Minibinder recognition of the copper chaperone PCu(A)C

The target was PCu(A)C, a bacterial copper chaperone from Pseudomonadota, and the binder was an 86-residue miniprotein.

Target sequence, possibly a single domain: MKSHSMIAMLALAFMATGIRNVPAAAPAQLRIEAPWARETAEGQRDGGGFMTIVNDGKSADQLVAASSPVSAEVQIHTVQLENGMMRMRELPEGIAIPAQGRVELKPRSLHIMFIKLQRPLRAGEKVPVTLKFRAGGEQTVMMEVRAMAASMMSPMPAPPAK

Starting binder: PPVFTAEEAEELLDVIEERGFFLFSLIAQLPPDAAIEFDARAEDFRIRGRVRRDGGDPVLSARVRDLRTGETRPVDFAELAREAAQ

Predicted starting complex, target first:
Amino acid sequence: MKSHSMIAMLALAFMATGIRNVPAAAPAQLRIEAPWARETAEGQRDGGGFMTIVNDGKSADQLVAASSPVSAEVQIHTVQLENGMMRMRELPEGIAIPAQGRVELKPRSLHIMFIKLQRPLRAGEKVPVTLKFRAGGEQTVMMEVRAMAASMMSPMPAPPAK
Amino acid sequence: PPVFTAEEAEELLDVIEERGFFLFSLIAQLPPDAAIEFDARAEDFRIRGRVRRDGGDPVLSARVRDLRTGETRPVDFAELAREAAQ
């Protein structure tokens, strides 16, 4: 009886004094690799952002939101290939990041979307994006804007007549 | 059997996706029954795509003309992605 009671009392005392010892240490294990955004074409008011999210921690996390001063809103999106078509879909619950895993946000797949850009994104500039993780808190990264390929210089389609 | 080589499929996906990205944002600003078409070139291919909304989501379909043969076919993006991964 005493040994189990003493162990329980020590565990409780350790837990009580561990308020300072219960940091969000696992969230500090999230790393963002190769953050970049596409240069926007003339007339383009939304932009795409990409990165790799690495979770070196032992607990899963989730990217639940993003923001940037360059746009009114940042959304989390995916692309699904269905019925012979390509569908872009917002993920309002965000992206799960497995423990000891990685998730790639890349063209034609998971990505963030800058909605209603306040200014064009120009190749060579860096734009701040704040990522909010469910457990890991907020992290701000500088996304490098990459140039469009020359083959993408074709004229944009005209908007439909009003 | 594959319709495109892996290199052709990857190039088609790149061109179509980059055009579609702009149109996905544009379609959101138009009436729900609107559609936007685009025309693009990728080396030996002419691409005609169409963006519209379905259940609120932007969707993209495309047709590809092989300029070497004159044949035109609808694009199946799941099949194209599998061919690019060969």

The site combined several strands of the target with neighbouring loops. The binder's first helix lay across the target's Arg38, Arg108 and a patch around Met88 and Met113, while its third strand paired with the target's strand at Met86 to Met88. All structures and binding effects described here were computed, not measured.

1. The opening trial combined L13P, F38W and A81G. In the binder, Leu13 had packed against the target's Arg108, Phe38 had no steady contact, and Ala81 grazed the target's Leu81. The variant came out behind in the prediction and was dropped. Pro13 still touched Arg108 and Trp38 reached the target's Pro157, but the binder's Glu10 and Asp14 lost their salt bridges to Arg108. Proline may have distorted the helix carrying those acids, although the mutations were not separated.

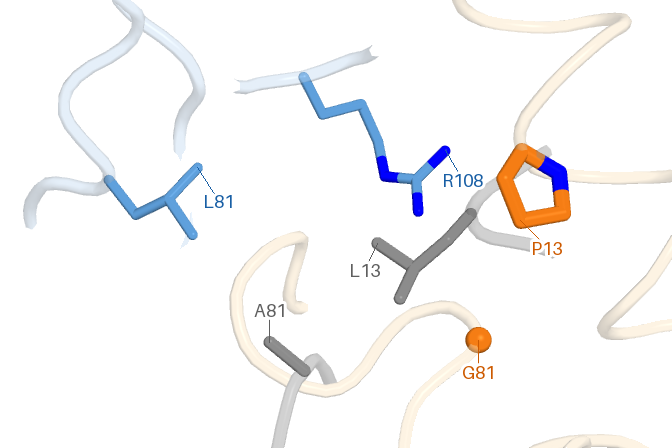
L13P and A81G near the target's Arg108 and Leu81, with old side chains gray, new ones orange and target residues blue. Each close-up shows one of several predicted models, with close polar atoms joined by dashes; the text goes by what most predictions agree on, which may be fewer bonds.

2. D14Q replaced a first-helix aspartate that formed a salt bridge with the target's Arg108. The prediction came out about level, and the working design stood. Gln14 only brushed the target's Arg108 and Ala149. This salt bridge seemed dispensable at this stage, perhaps because the binder's Glu10 also paired with that arginine.

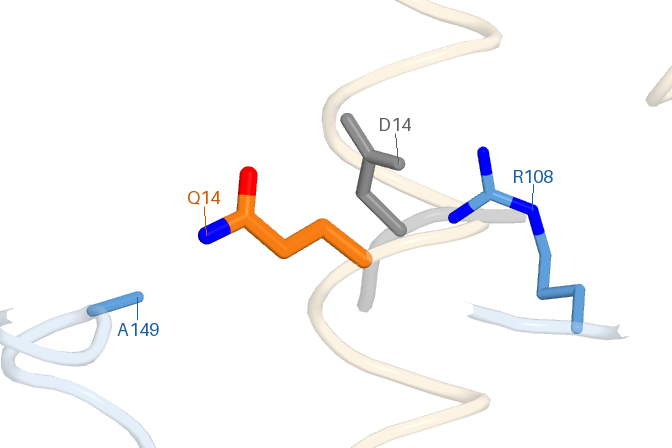
D14Q beside the target's Arg108 and Ala149.

3. A78Y enlarged a second-helix residue that had only skimmed the target's Leu81. It came out neither ahead nor behind in the prediction and was not kept. Tyrosine made the same marginal contact, suggesting that the ring found little to pack against at this edge.

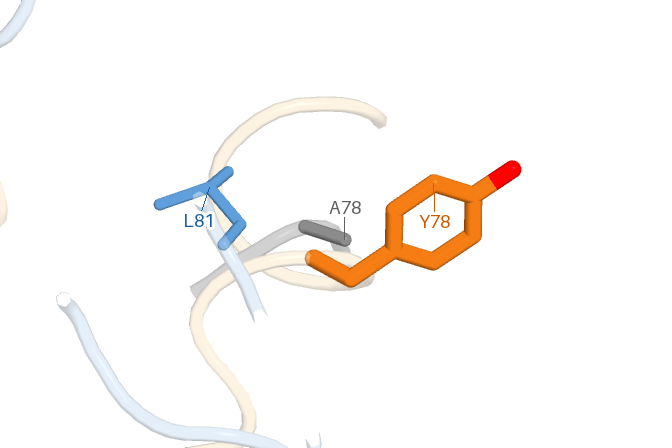
A78Y beside the target's Leu81.

4. R19H, F21Y and L23A altered the first helix together. Arg19 had hydrogen-bonded to the backbone of the target's Ser151 and packed on Met152. Phe21 had lain against the target's Gly47, Gly48, Met88, His111 and Met113, and Leu23 had no steady partner. The trio came out behind in the prediction and was discarded. His19 and Ala23 made no lasting contact, while Tyr21 lay against the target's Arg38, Phe50 and Met88. Its hydroxyl may have suited the original hollow poorly, but losing Arg19 could also have mattered.

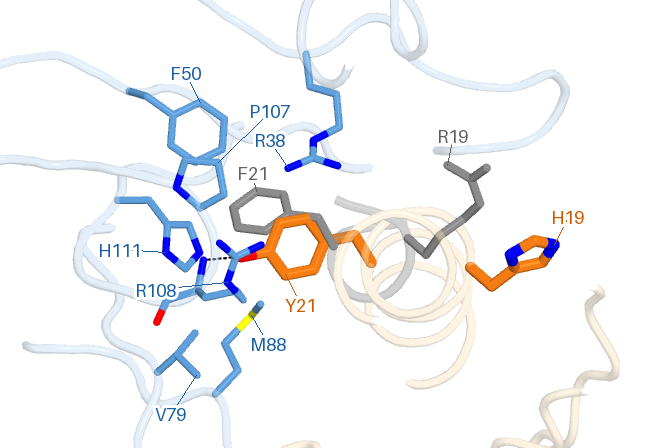
F21Y and R19H with the target's Arg38, Phe50, Met88 and His111.

5. F21L changed only the ring that sat among the target's Gly47, Gly48, Met88, His111 and Met113. In the prediction, leucine came out behind, so phenylalanine stayed. Leu21 made just glancing contact with the target's Arg38, Met88 and Met113. Hydrophobicity alone was apparently insufficient: glycines leave the backbone exposed, and a broad, flat ring can cover it as a shorter, branched side chain cannot.

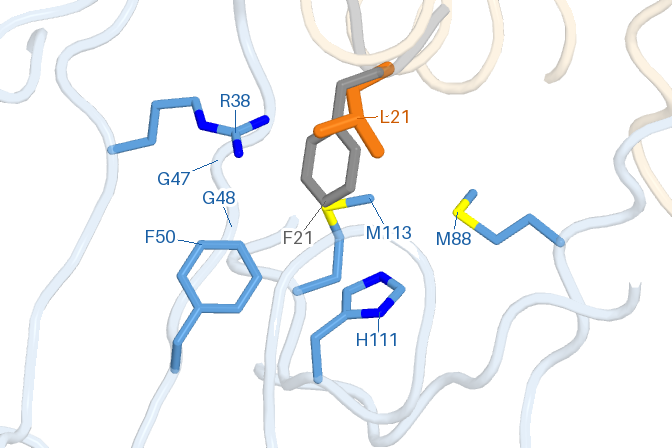
F21L with the target's Gly47, Gly48, Met88, His111 and Met113.

6. D39V replaced an aspartate in the binder's first strand that had no steady contact with the target. This variant came out ahead in the prediction and became the working design. Val39 had no steady partner either, so contacts did not explain the gain. Valine favors strands much more than aspartate does and may have steadied the binder's sheet.

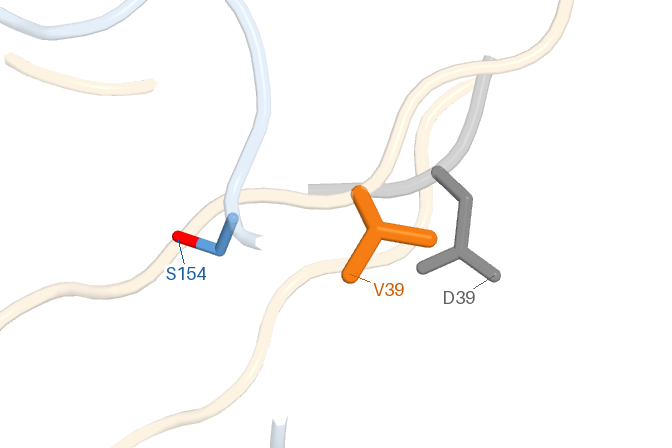
D39V with the target's Ser154.

7. F24H exchanged a first-helix ring that had packed on the target's Met88. Histidine came out ahead in the prediction and was carried forward. His24 hydrogen-bonded to the target's Asp46 and packed on His77 and Met113. Nearby, the binder's Glu17 gained contact with the target's Met86 and a hydrogen bond to the Arg108 backbone, while the binder's Arg19 lost its contacts. An imidazole can both pack and hydrogen-bond, which probably suited this partly polar surface.

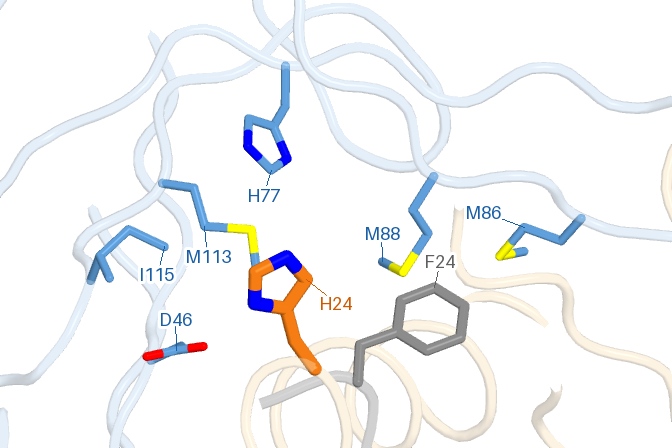
F24H with the target's Asp46, His77, Met88 and Met113.

8. E17N replaced a glutamate that formed salt bridges with the target's Arg38 and Arg108, packed on Met86, Pro107 and Arg108, and hydrogen-bonded to the Arg108 backbone. The variant came out far behind in the prediction, and the working design kept Glu17. Asn17 retained only packing on Arg108. Being shorter and neutral, it presumably lacked both the reach and the charge to link the arginines.

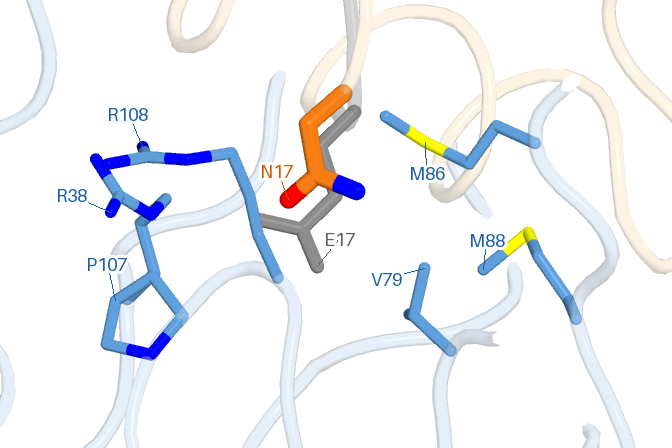
E17N with the target's Arg38, Met86, Pro107 and Arg108.

9. D14A, E17D and D54Y changed three of the binder's acids. Asp14 and Glu17 each now bridged the target's Arg38 and Arg108, and Asp54 held the target's Arg87 through a salt bridge, packing and a backbone hydrogen bond. Together they came out far behind in the prediction, and none was adopted. Ala14 scarcely reached Arg108, Asp17 paired with Arg108 but not Arg38, and Tyr54 kept only the backbone bond. The combined loss of charge pairing was the likely cause.

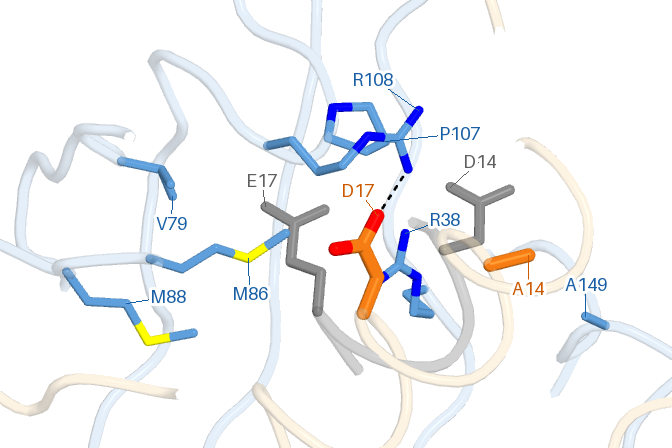
E17D and D14A with the target's Arg38, Pro107 and Arg108.

10. E10W, D14Y and L23Y put aromatic rings along the first helix. Glu10 had paired with the target's Arg108, Asp14 had engaged Arg38, Arg108 and Met152, and Leu23 had packed on the target's Met156. The set came out behind in the prediction and was left aside. Trp10 and Tyr23 found no steady partners. Tyr14 packed on the target's Arg38, Met148 and Ala149 and hydrogen-bonded to the Ala149 backbone. That apparently did not make up for the losses, which included the salt bridges from both acids.

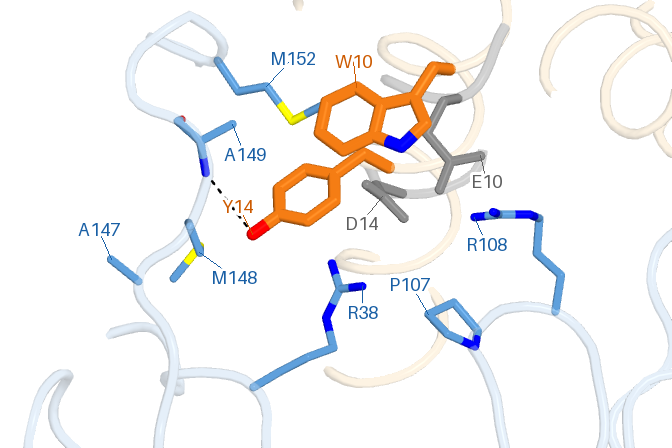
D14Y and E10W with the target's Arg38, Arg108, Met148 and Ala149.

11. E10L, L60H and V75W came next. Glu10 had paired with the target's Arg108, Leu60 had shared a backbone hydrogen bond with the target's Met86 and packed on Met88, and Val75 had grazed the target's Gly84. The working design remained, as this variant came out behind in the prediction. His60 kept the backbone bond and packed on both methionines, while Leu10 and Trp75 made only faint contact. The missing salt bridge, or a polar ring between methionines, could have been responsible.

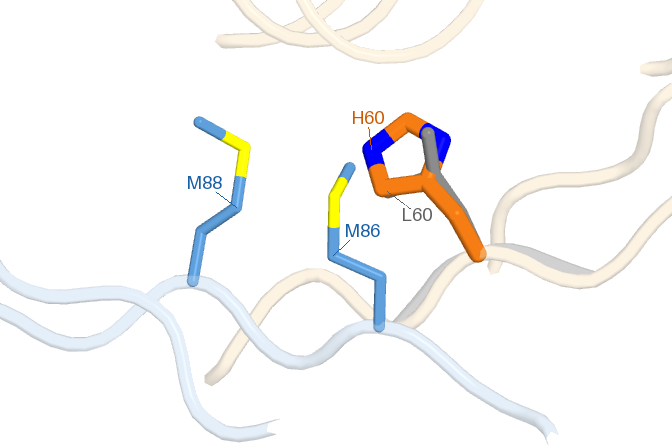
L60H with the target's Met86 and Met88.

12. F21S removed the ring then packed against the target's Gly48, Phe50, Met88, His111 and Met113. Serine came out far behind in the prediction and was rejected. It touched the patch only lightly, and the binder's His24 lost its hydrogen bond to the target's Asp46. Following the smaller setback with leucine, this suggested that position 21 needed a large nonpolar face, which perhaps also positioned its neighbours.

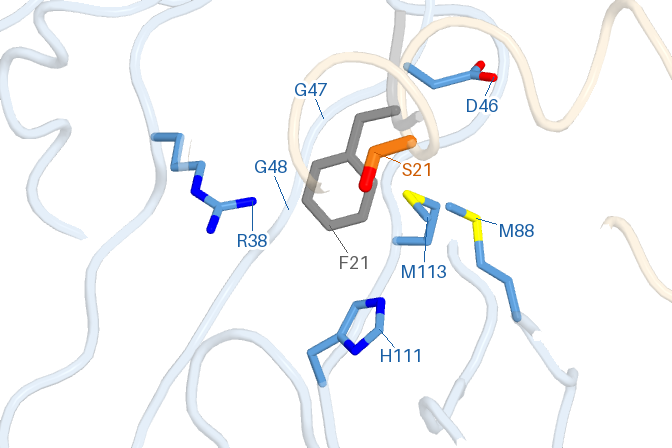
F21S with the target's Asp46, Gly48, Met88, His111 and Met113.

13. E18D, L60V and F77M spanned both helices and the third strand. Glu18 had formed a salt bridge with the target's Arg38 and packed on Met148. Leu60 had bonded to the target's Met86 backbone and packed on Met88, and Phe77 had rested on the target's Leu81, Met85 and Met86. The combination came out ahead in the prediction, and all three mutations entered the working design. Asp18 packed on Arg38 and Met148 without the salt bridge, and Val60 kept only the backbone bond. Met77 preserved the ring's contacts and added packing and a backbone hydrogen bond with the target's Gly84, while the binder's Ile16 gained contact with Met86. A flexible methionine and a strand-favoring valine may have eased the fit, but no mutation could be credited alone.

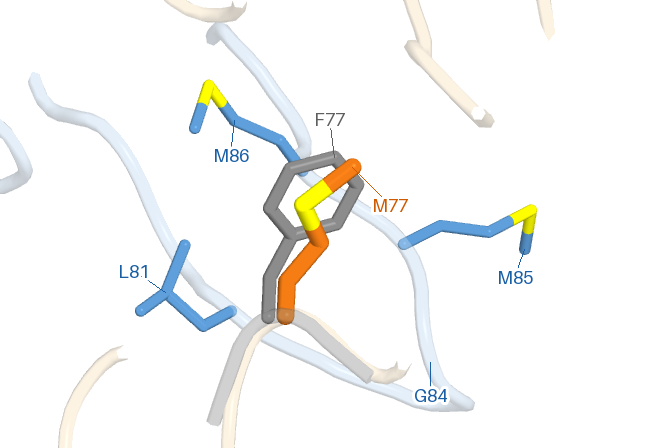
F77M with the target's Leu81, Gly84, Met85 and Met86.

14. E17D was tried again, with F22Y and I36T. Glu17 had linked the target's Arg38 and Arg108, Phe22 had packed on the target's Ala41, Gly43, Gln44 and Pro155, and Ile36 had brushed the target's Pro157 and Ala158. In the prediction the variant came out behind, leaving the working design unchanged. Asp17 merely packed on Arg108, Tyr22 touched the target's Gln44 and Met156, and Thr36 had no steady contact. Despite the accompanying changes, the result fitted the idea that position 17 needed glutamate's length as well as its charge.

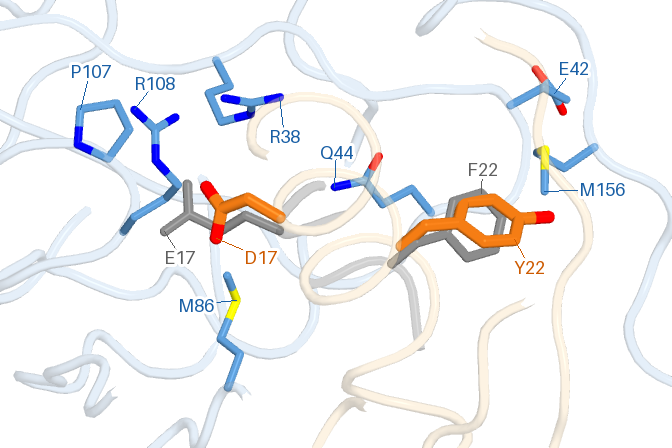
E17D and F22Y with the target's Arg38, Gln44, Arg108 and Met156.

15. L13A trimmed the leucine that packed on the target's Arg108. This single mutation came out far behind in the prediction and was not retained. Ala13 made no steady contact, and the binder adopted a different pose. Leucine may have braced the nonpolar stem of the arginine, or supported the binder's own fold.

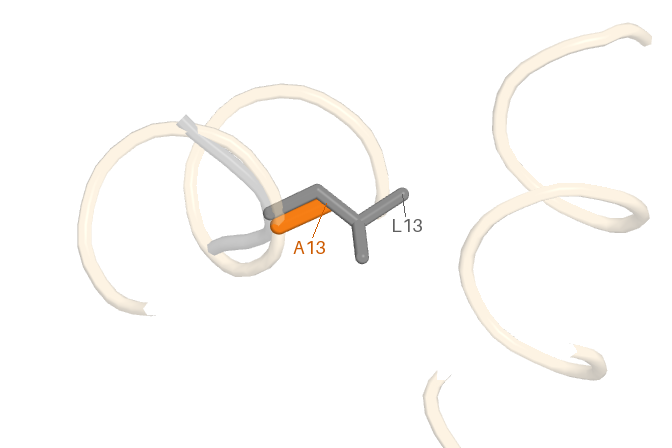
L13A, with the old binder laid onto the new pose.

16. E11Q, I16L and V39Q were made together. Of the original residues only Ile16 had a steady partner, the target's Met86. The variant came out far behind in the prediction and was abandoned. It could not be placed reliably on the target, so its contacts offered no explanation. Altered branching at position 16, or losing the valine gained in trial 6, might have contributed.

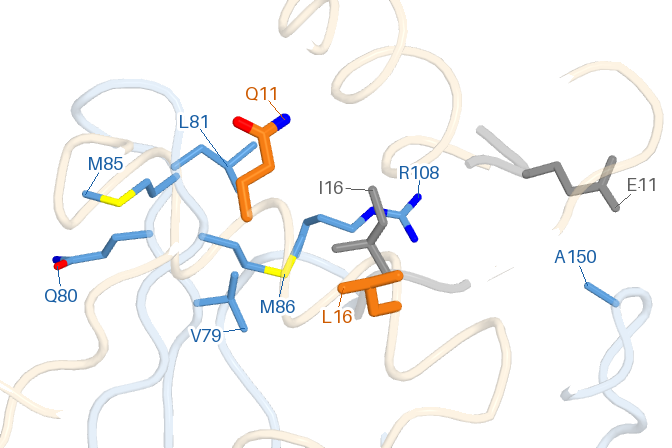
E11Q and I16L laid onto the earlier design's pose, with the target's Met85, Met86 and Arg108.

17. L13K, F22S and M77T replaced three nonpolar side chains. Leu13 had packed on the target's Arg108, Phe22 on the target's Ala41, Gly43, Gln44 and Pro155, and Met77 on the target's Leu81 and Gly84 to Met86. These mutations came out far behind in the prediction, and the working design stood. No dependable binding arrangement emerged. Removing packing at separate places while putting a positive charge beside an arginine was plausibly too much, though the individual costs were unknown.

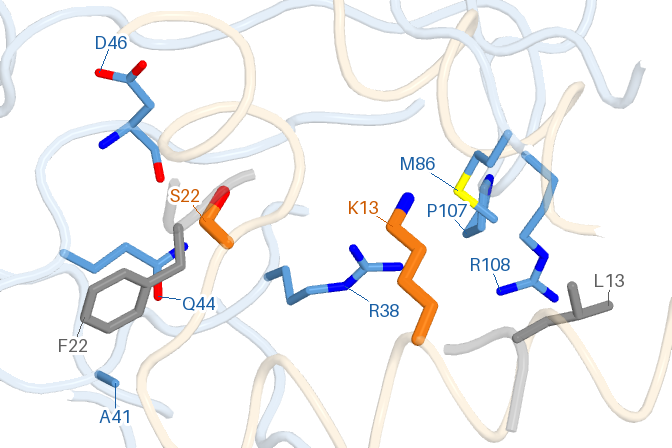
F22S and L13K laid onto the earlier design's pose, with the target's Ala41, Gln44 and Arg108.

The best design was that of trial 13, carrying E18D, F24H, D39V, L60V and F77M. It came out far ahead of the starting binder in the prediction, with a confidently modelled interface.

Final binder: PPVFTAEEAEELLDVIEDRGFFLHSLIAQLPPDAAIEFVARAEDFRIRGRVRRDGGDPVVSARVRDLRTGETRPVDMAELAREAAQ

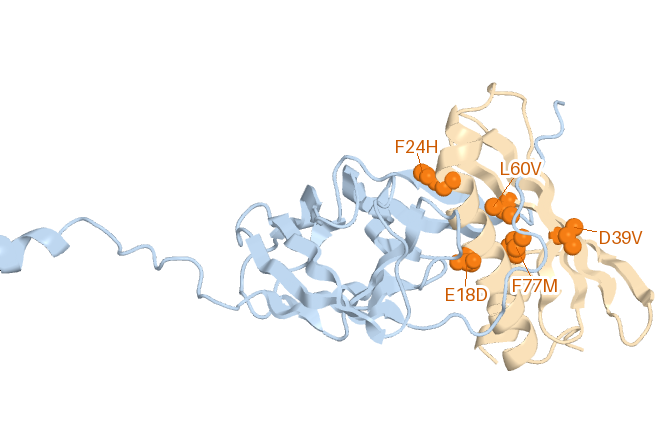
The final complex, with the target pale blue, the binder pale orange and side chains that differ from the start as orange spheres.

Against this target, the predictions favored an interface carried by the binder's first helix. Position 13 called for leucine against the target's Arg108, and position 17 for glutamate, long and charged enough to link Arg38 and Arg108. Position 21 called for phenylalanine over the target's Gly48, Met88, His111 and Met113, and position 24 for histidine, which could pack there while hydrogen-bonding to the target's Asp46.

The favored design also paired the backbone of its residues 58 and 60 with the target's Met88 and Met86, set Asp54 and Asp57 against the target's Arg87, and laid Met77 along the target's Leu81 and Gly84 to Met86, although these features were not tested singly. Valine was preferred to aspartate at binder position 39 without steadily touching the target. The predictions argued against shrinking binder positions 13, 17 or 21 and, less directly, against removing several acids that faced the target's arginines. Adding aromatic bulk at the edges brought no predicted benefit.